# Side-chain replacements in a nanobody designed against a GYD domain

The target is a GYD domain-containing protein from a Chloroflexota bacterium.

Target sequence: MPKYVVLVNFTDQGIREQQDTSGRAARTKEREARMKELGVTQEAIYLTMGPYDRVVVWDAPSDEAMATFSLWLGRQGGIRTLTMPAFTGAEAASIQA

Starting nanobody, numbered sequentially along the chain: QVQLVESGGGLVQAGGTLKLSCAASGSTIDDYKLAWYRQAPGKQRELVASISTDDSTNYADSVKGRFTISKDNAENTLYLRMNSLKPEDTAVYYCKASIDDIYGELAYWGQGTQVTVSS

Predicted complex (target, then binder):
Amino acid sequence: MPKYVVLVNFTDQGIREQQDTSGRAARTKEREARMKELGVTQEAIYLTMGPYDRVVVWDAPSDEAMATFSLWLGRQGGIRTLTMPAFTGAEAASIQA
Amino acid sequence: QVQLVESGGGLVQAGGTLKLSCAASGSTIDDYKLAWYRQAPGKQRELVASISTDDSTNYADSVKGRFTISKDNAENTLYLRMNSLKPEDTAVYYCKASIDDIYGELAYWGQGTQVTVSS
């Protein structure tokens, strides 16, 4: 399944939302439902030092599914993303310069 | 903030049945992944059963076919029905409500209820 490395920054809204624990549960359920509809799964997430708040690895069945999910995330207003399609080491072995 | 209180534990003979309850307050359980864990003396806490926000269930191999996890959103309560109990099921049983989102894990635990299965 195609992989996407996603750099995440929280918006001001996203920072405020971290402390609203009841709201977080409801929003997380909604996000999980949308991910299931689009076939998106989360492989990994890291808190990062530097200009981004998180780095996430998502699997998605297509660029279109990942783009749809990115637009949906943007509409929610809590994060901004920079998305890079990515390859494993095994996949990279068949990609020739 | 979610508070979780387990009940329904006790002493039961092998082959018996017990139903555990976990009453939640402070938020609706429908928004959380819910789970039962158990911890026997001298052992690490282990997952027994879970129910996801989409109502899918998962069970540890050691309890499949004997235990049933369920929830009642109207009563805001998680259940574990335990049939065909064995001495090795003896443990403190804990309920857990959790999310793991882009901000990190958020988890709440109950205080636990003792289940003792005599041979």

All structures and effects on binding described here are computational predictions, and none has been measured.

## Trial 1

Carrying D54→N + Y103→N, the binder is predicted to engage the target far more weakly than the starting design does. No reliable complex emerges. In the starting design, binder D54 (CDR2) forms a salt bridge with target K36, while binder Y103 (CDR3) rests against target F10, G14, Q18 and R24 and hydrogen-bonds to G14 and R54. Asparagine has neither the charge of the first nor the broad ring of the second, so either loss could contribute.

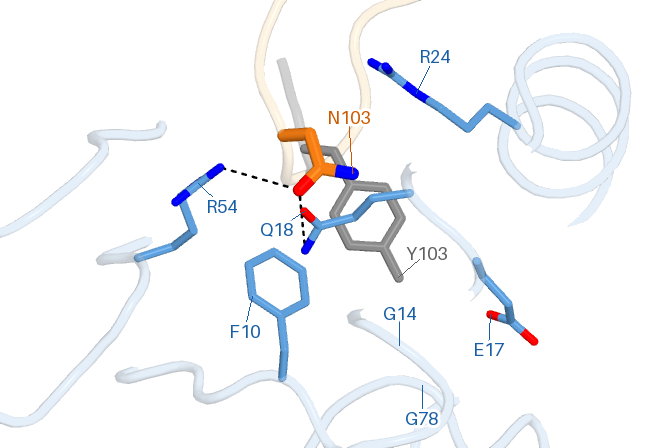
Y103→N near target F10, G14, Q18 and R24, with the old side chain in gray, the new one in orange and target residues in blue. Here and below, any dashes link polar atoms that lie close in one sampled model; some don't hold up in repeat predictions, and the text doesn't count them.

## Trial 2

For D30→N + I99→T, the prediction is probably no real difference in affinity. In CDR1, binder N30 gives up the salt bridge to target K29 but keeps the backbone hydrogen bond. In CDR3, I99 lies against target R24, A25 and T28, whereas T99 touches A25 and hydrogen-bonds to T28. Binder D101 loses its own bond to T28, and Y103 gains contact with target E17. These exchanges may roughly cancel, and the starting design is retained.

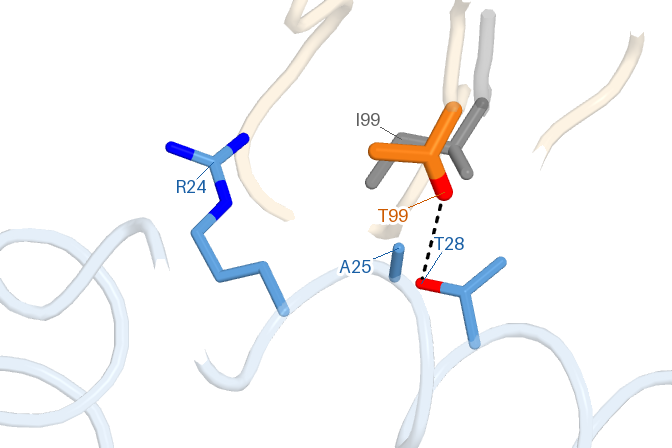
I99→T beside target R24, A25 and T28.

## Trial 3

D54→Y + I102→V appears, in the model, to impair binding. Binder Y54 trades the salt bridge with target K36 for packing against E32, A33 and K36 and hydrogen bonds to the backbone of E32 and A33. In CDR3, the shorter V102 still reaches target F10 but loses the contacts I102 makes with V8 and I45. Reduced hydrophobic burial and the missing ion pair are both plausible causes.

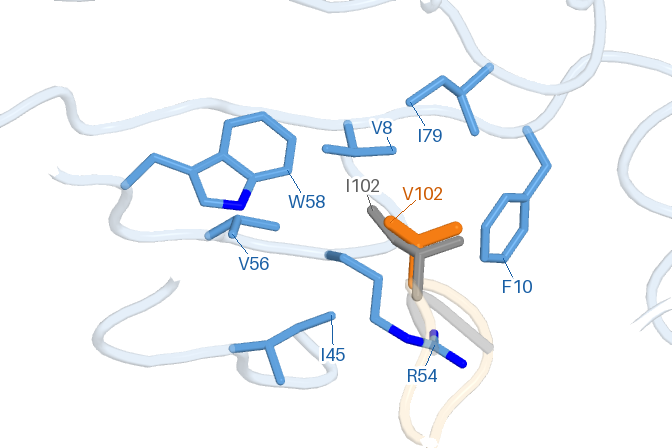
I102→V among target V8, F10 and I45.

## Trial 4

S27→Y + D30→Y + Y103→R is expected to weaken the complex greatly. The variant cannot be placed with confidence. Binder S27 (CDR1) only grazes target S22, but replacing D30 removes an acidic partner for target K29. Arginine at binder position 103 would also bring positive charge close to target R24 and R54, probably a poor substitute for a neutral ring.

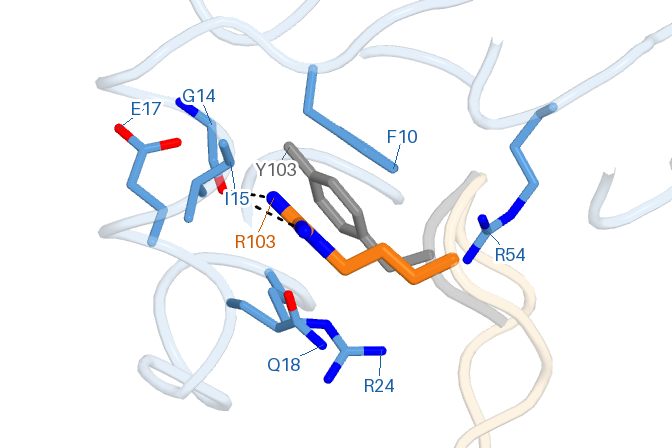
Y103→R near target F10, Q18, R24 and R54.

## Trial 5

The computed change in binding for D101→S + I102→T is a large decrease. No dependable binding mode is found. Serine cannot reproduce the salt bridge from binder D101 to target R24, and threonine puts a hydroxyl where I102 meets the nonpolar target residues V8, F10 and I45. Neighboring CDR3 anchors, one ionic and one hydrophobic, are likely undermined together.

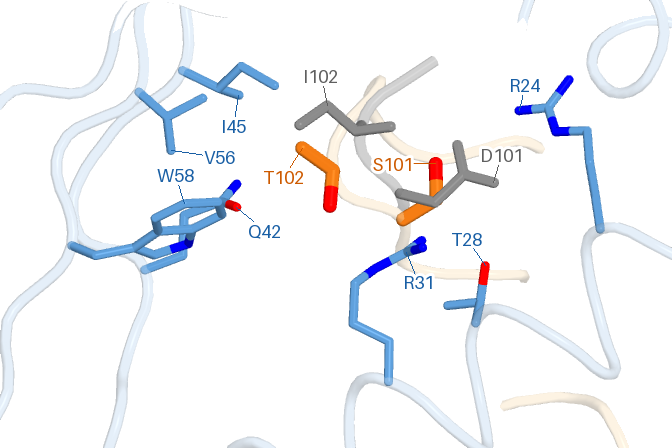
I102→T + D101→S laid onto the earlier design's pose, near target R24, T28, R31 and I45.

## Trial 6

Carrying G26→D + G104→R, the binder forms a predicted interaction much weaker than that of the best design so far. Its position on the target becomes uncertain. Binder G26 (CDR1) has only marginal contact with target S22, while G104 (CDR3) makes a backbone hydrogen bond to target R24. Arginine there may be repelled by R24, and losing either glycine could restrict the shapes its loop can adopt.

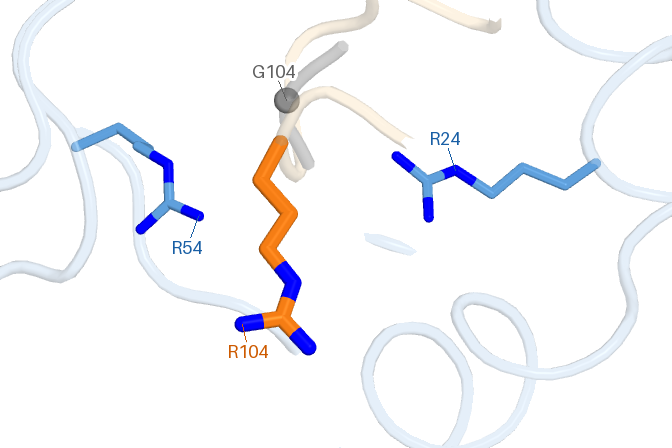
G104→R beside target R24 and R54.

## Trial 7

The prediction for D30→S + Y103→T + Y108→I is a probable loss in affinity. Binder S30 keeps only the backbone bond to target K29, although binder D31 takes over the salt bridge. T103 still touches target F10 and Q18, retains the bond to R54 and hydrogen-bonds to R24, but no longer reaches G14. Binder I102 gains target V56, while I108 (CDR3) loses a faint contact with target T21. With K29 still paired, the missing ring at 103 is a reasonable suspect.

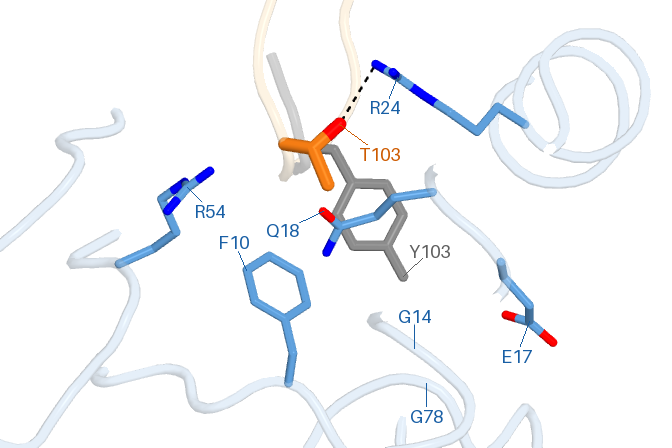
Y103→T near target F10, G14, Q18 and R24.

## Trial 8

G26→D + D31→Q + Y32→R appears to impair modelled binding severely. No convincing pose remains. All of these binder positions lie in CDR1, where D31 and Y32 cover target A25, and D31 also covers A26. Long polar side chains may suit this alanine-rich helix face poorly, and the new arginine could be unwelcome near target K29.

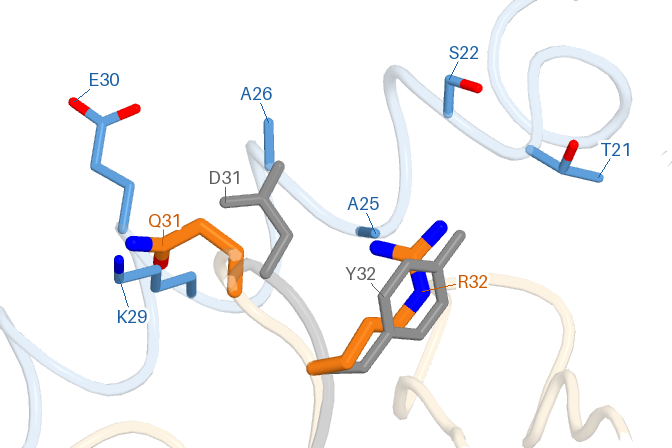
D31→Q + Y32→R laid onto the earlier design's pose, beside target A25, A26 and K29.

## Trial 9

D30→F + L106→P is expected to leave the complex much weaker. The model finds no trustworthy arrangement. Phenylalanine cannot form the salt bridge from binder D30 to target K29, but that loss is tolerated in trial 2. The ring's bulk may matter more, or proline may distort CDR3 while removing the contact between binder L106 and target T21.

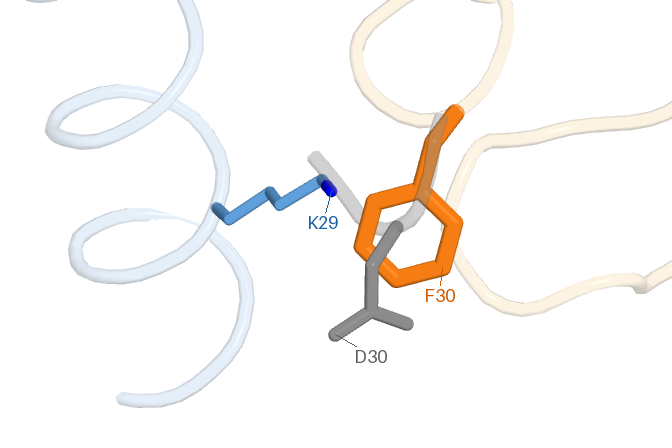
D30→F beside target K29.

## Trial 10

For T53→I + G104→K, the computed effect is a steep decrease in binding. The complex is not reliably defined. Isoleucine lacks the hydroxyl with which binder T53 (CDR2) can hydrogen-bond to target E32. Lysine at 104, like arginine in trial 6, adds bulk and positive charge next to target R24. The parallel suggests a need for glycine, although neither trial changes that position alone.

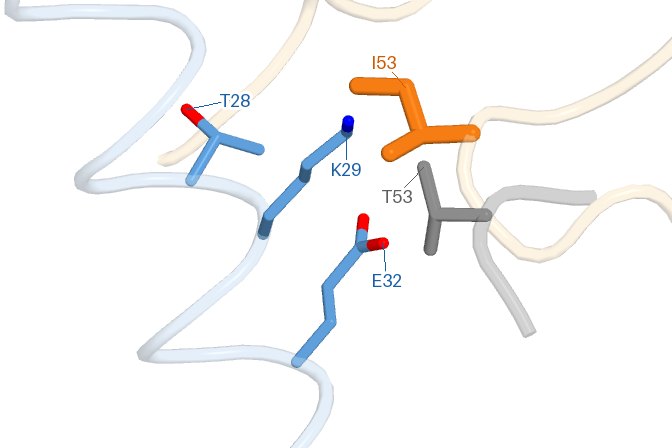
T53→I near target T28, K29 and E32.

## Trial 11

Carrying D30→S + Y32→R + Y103→R, the binder is predicted to hold the target far less well than the best design so far. It has no well-supported pose. The replacements remove an acid facing target K29 and the rings lying on target A25 and F10. Serine at 30 is compatible with a defined complex in trial 7, which points toward the added arginines, both facing an already basic surface.

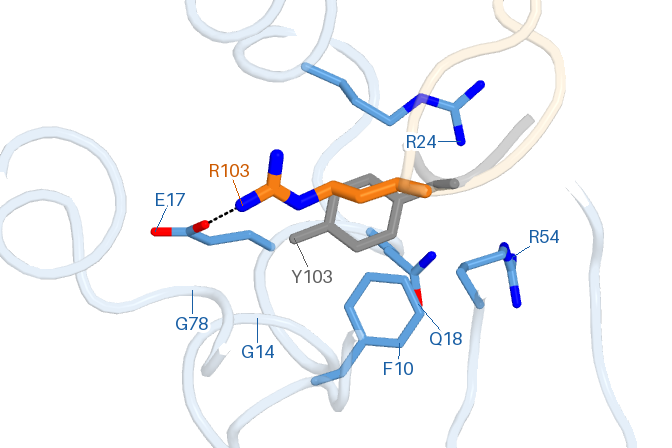
Y103→R among target F10, G14, R24 and R54.

## Trial 12

The forecast for D54→Y + D101→S + Y103→N is probably a large loss in affinity. Again, no credible complex is obtained. The binder gives up the acids that pair with target K36 and R24, along with the ring that spans target F10, G14 and Q18. Y54 still permits a pose in trial 3, so the CDR3 replacements may be the more damaging ones.

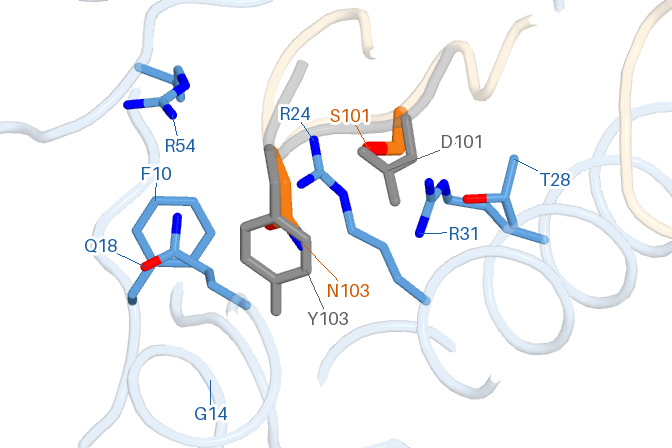
Y103→N + D101→S near target F10, Q18, R24 and T28.

## Trial 13

D31→F + I99→V appears to improve predicted binding. Binder F31 covers target A25 and A26, as the aspartate does, but a nonpolar ring is probably a better partner for their methyl groups. The smaller V99 keeps target A25 and T28 while releasing R24, and binder D101 loses its hydrogen bond to T28. The gain thus seems to lie in the character of the contacts. Both replacements are carried forward in the new best design so far.

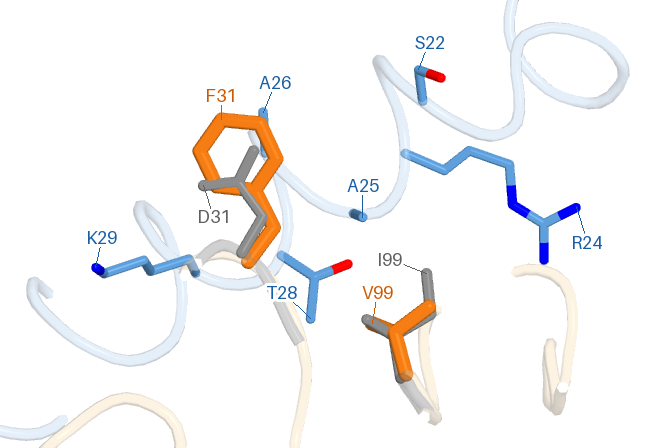
D31→F + I99→V beside target R24, A25, A26 and T28.

## Trial 14

S27→E + T53→Y + L106→Y is expected to weaken the complex relative to the trial 13 design. Binder E27 settles against target S22. Y53 lies along target T28, K29 and E32 but loses the threonine's hydrogen bond to E32, and binder D54 gains packing on K36. Y106 keeps the leucine's contacts with target T21 and R24 and adds a bond to the T21 backbone. Apart from the lost E32 bond, the contacts offer little explanation.

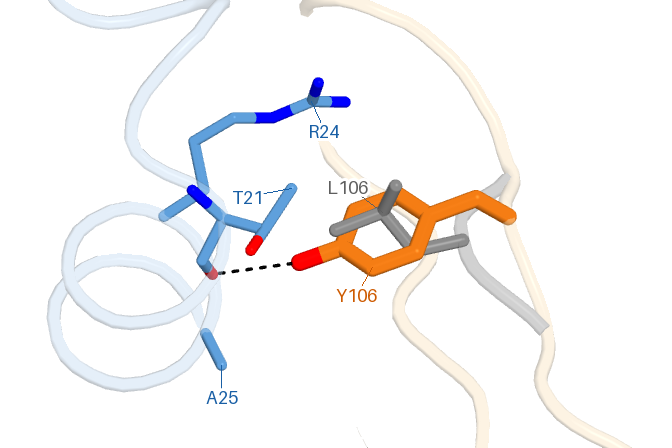
L106→Y near target T21, R24 and A25.

## Trial 15

The computed change in binding for F31→D + S98→D is a decrease. Binder D31 still touches target A25 and A26, and D101 recovers its hydrogen bond to target T28. Binder position 98 (CDR3) has no persistent target contact as either residue. This supports a preference for phenylalanine over the alanines, though the new charge at 98 could act indirectly on the loop.

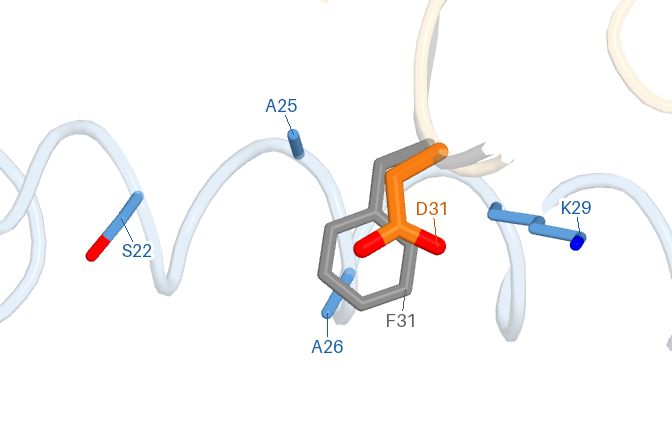
F31→D beside target A25, A26 and K29.

## Trial 16

Carrying D101→N + I102→Y + Y108→F, the binder has a much weaker predicted interaction than the best design so far. Its placement is unresolved. Asparagine removes the charge that pairs binder D101 with target R24, and tyrosine brings a larger, hydroxyl-tipped side chain to the nonpolar site around target F10 and I45. Either could be costly, whereas binder Y108 only brushes target T21.

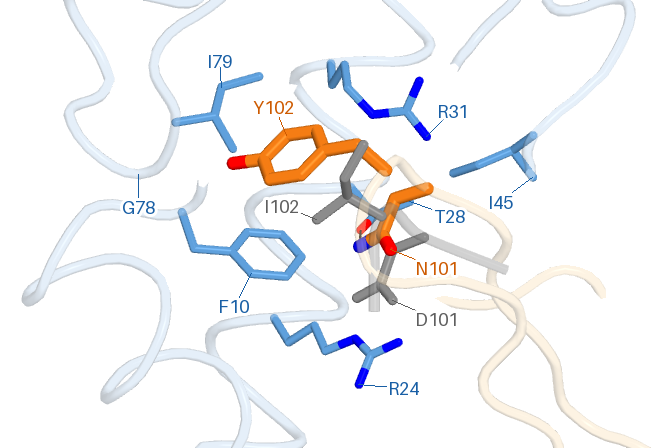
I102→Y + D101→N near target F10, R24, I45 and I79.

## Trial 17

For I102→L + Y108→D, the model indicates a probable loss in affinity. Binder L102 keeps target I45 and the backbone bond to R54 but loses V8 and F10. D108 makes no lasting contact, and the salt bridge from binder D54 to target K36 disappears. Leucine and isoleucine are the same size, so shape may matter at 102 as well as hydrophobicity.

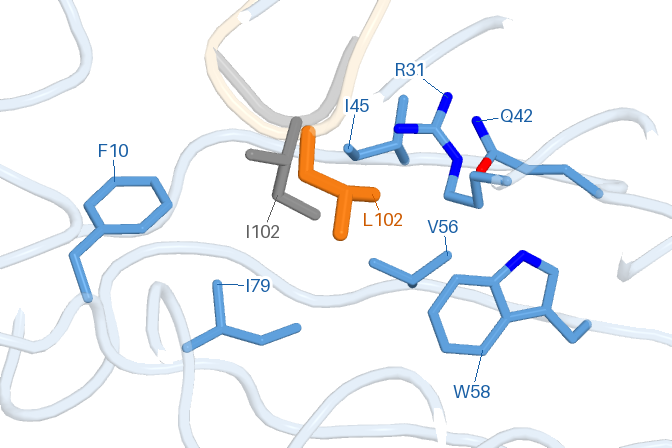
I102→L among target F10, I45, V56 and W58.

## Trial 18

F31→D + L106→A + A107→L appears to impair computed binding sharply. Binder D31 remains on target A25 and A26, but A106 no longer reaches target T21 or R24, and L107 (CDR3), like the alanine it replaces, has no stable contact. A new salt bridge from binder K33 to target E32 and the restored bond from D101 to target T28 do not compensate. The drop exceeds that in trial 15, suggesting that L106 provides useful packing.

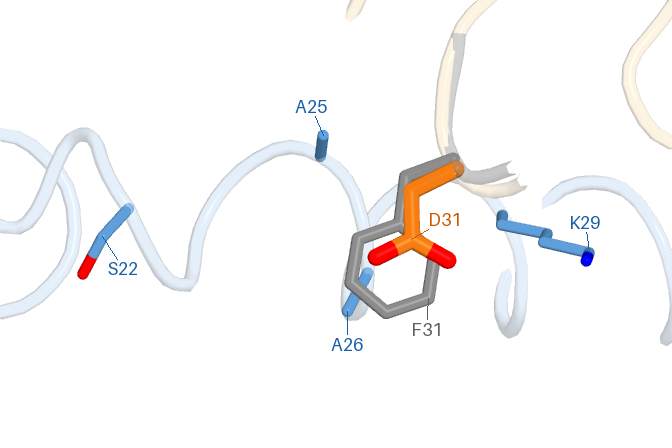
F31→D near target S22, A25 and A26.

## Trial 19

D100→S + I102→F + E105→K is expected to strengthen the complex. Binder F102 gives up target V8 and I45, keeps F10 and the backbone bond to R54, and reaches R31, V56, W58, L73 and I79. Elsewhere in CDR3, position 100 still only skims target T28 and R31, position 105 remains without a steady contact, and D101 stops packing on T28.

Fuller occupation of the hydrophobic pocket is the likeliest explanation, although the charge changes may contribute. The contrast with trial 16 could reflect either tyrosine's hydroxyl or the accompanying loss of D101. All three replacements are retained.

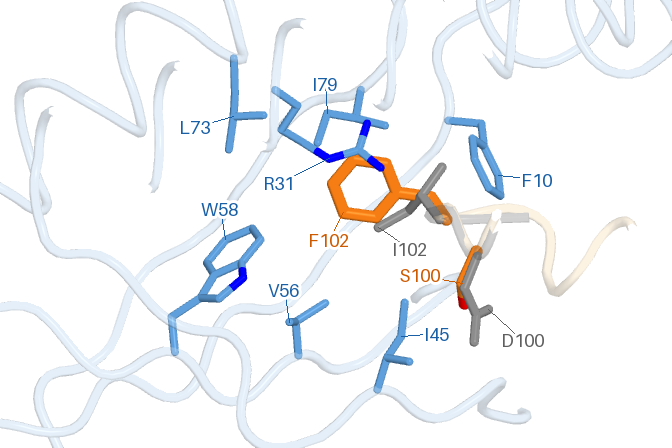
I102→F + D100→S near target F10, R31, V56, W58, L73 and I79.

## Final design and target preferences

The best design overall comes from trial 19. It carries D31→F + I99→V + D100→S + I102→F + E105→K and is predicted to bind far better than the starting design, with a confidently modelled interface.

Final sequence: QVQLVESGGGLVQAGGTLKLSCAASGSTIDFYKLAWYRQAPGKQRELVASISTDDSTNYADSVKGRFTISKDNAENTLYLRMNSLKPEDTAVYYCKASVSDFYGKLAYWGQGTQVTVSS

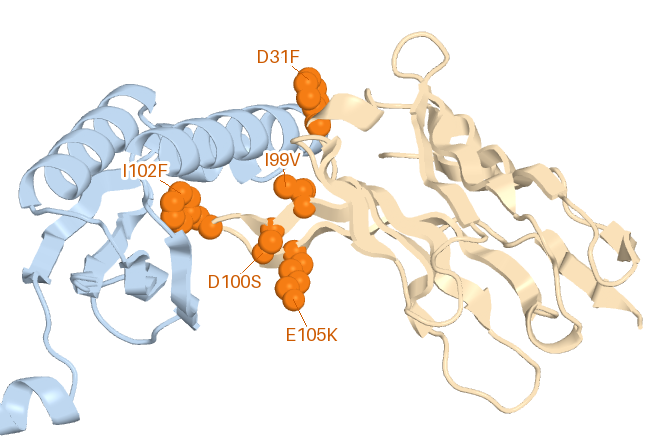
The final complex, with the target in pale blue, the binder in pale orange and side chains that differ from the start as orange spheres.

The predictions favor a CDR3 anchored by binder positions 101 to 103, although every preference is inferred from combined replacements. Position 101 is best left acidic, to pair with target R24. Position 102 favors phenylalanine, reaching into the pocket formed by target F10, V56, W58, L73 and I79. Position 103 favors tyrosine, spanning target F10, G14, Q18 and R24.

Along the target helix, the favored designs place nonpolar side chains at binder F31 over A25 and A26, V99 over A25 and T28, and L106 over T21 and R24, with Y32 also covering A25. They keep binder T53 bonded to target E32 and D54 paired with target K36. The charge on binder D30 seems more dispensable.

The predictions disfavor basic replacements at binder positions 32, 103 and 104, smaller or hydroxyl-bearing residues at 102, neutralizing 101, aromatic rings at 30, and alanine or proline at 106. Positive charge is not excluded everywhere, since K105 is accommodated away from direct contact. Extra contacts alone do not ensure a predicted gain, and this target appears to reward nonpolar surfaces that fit while the acid facing its R24 stays in place.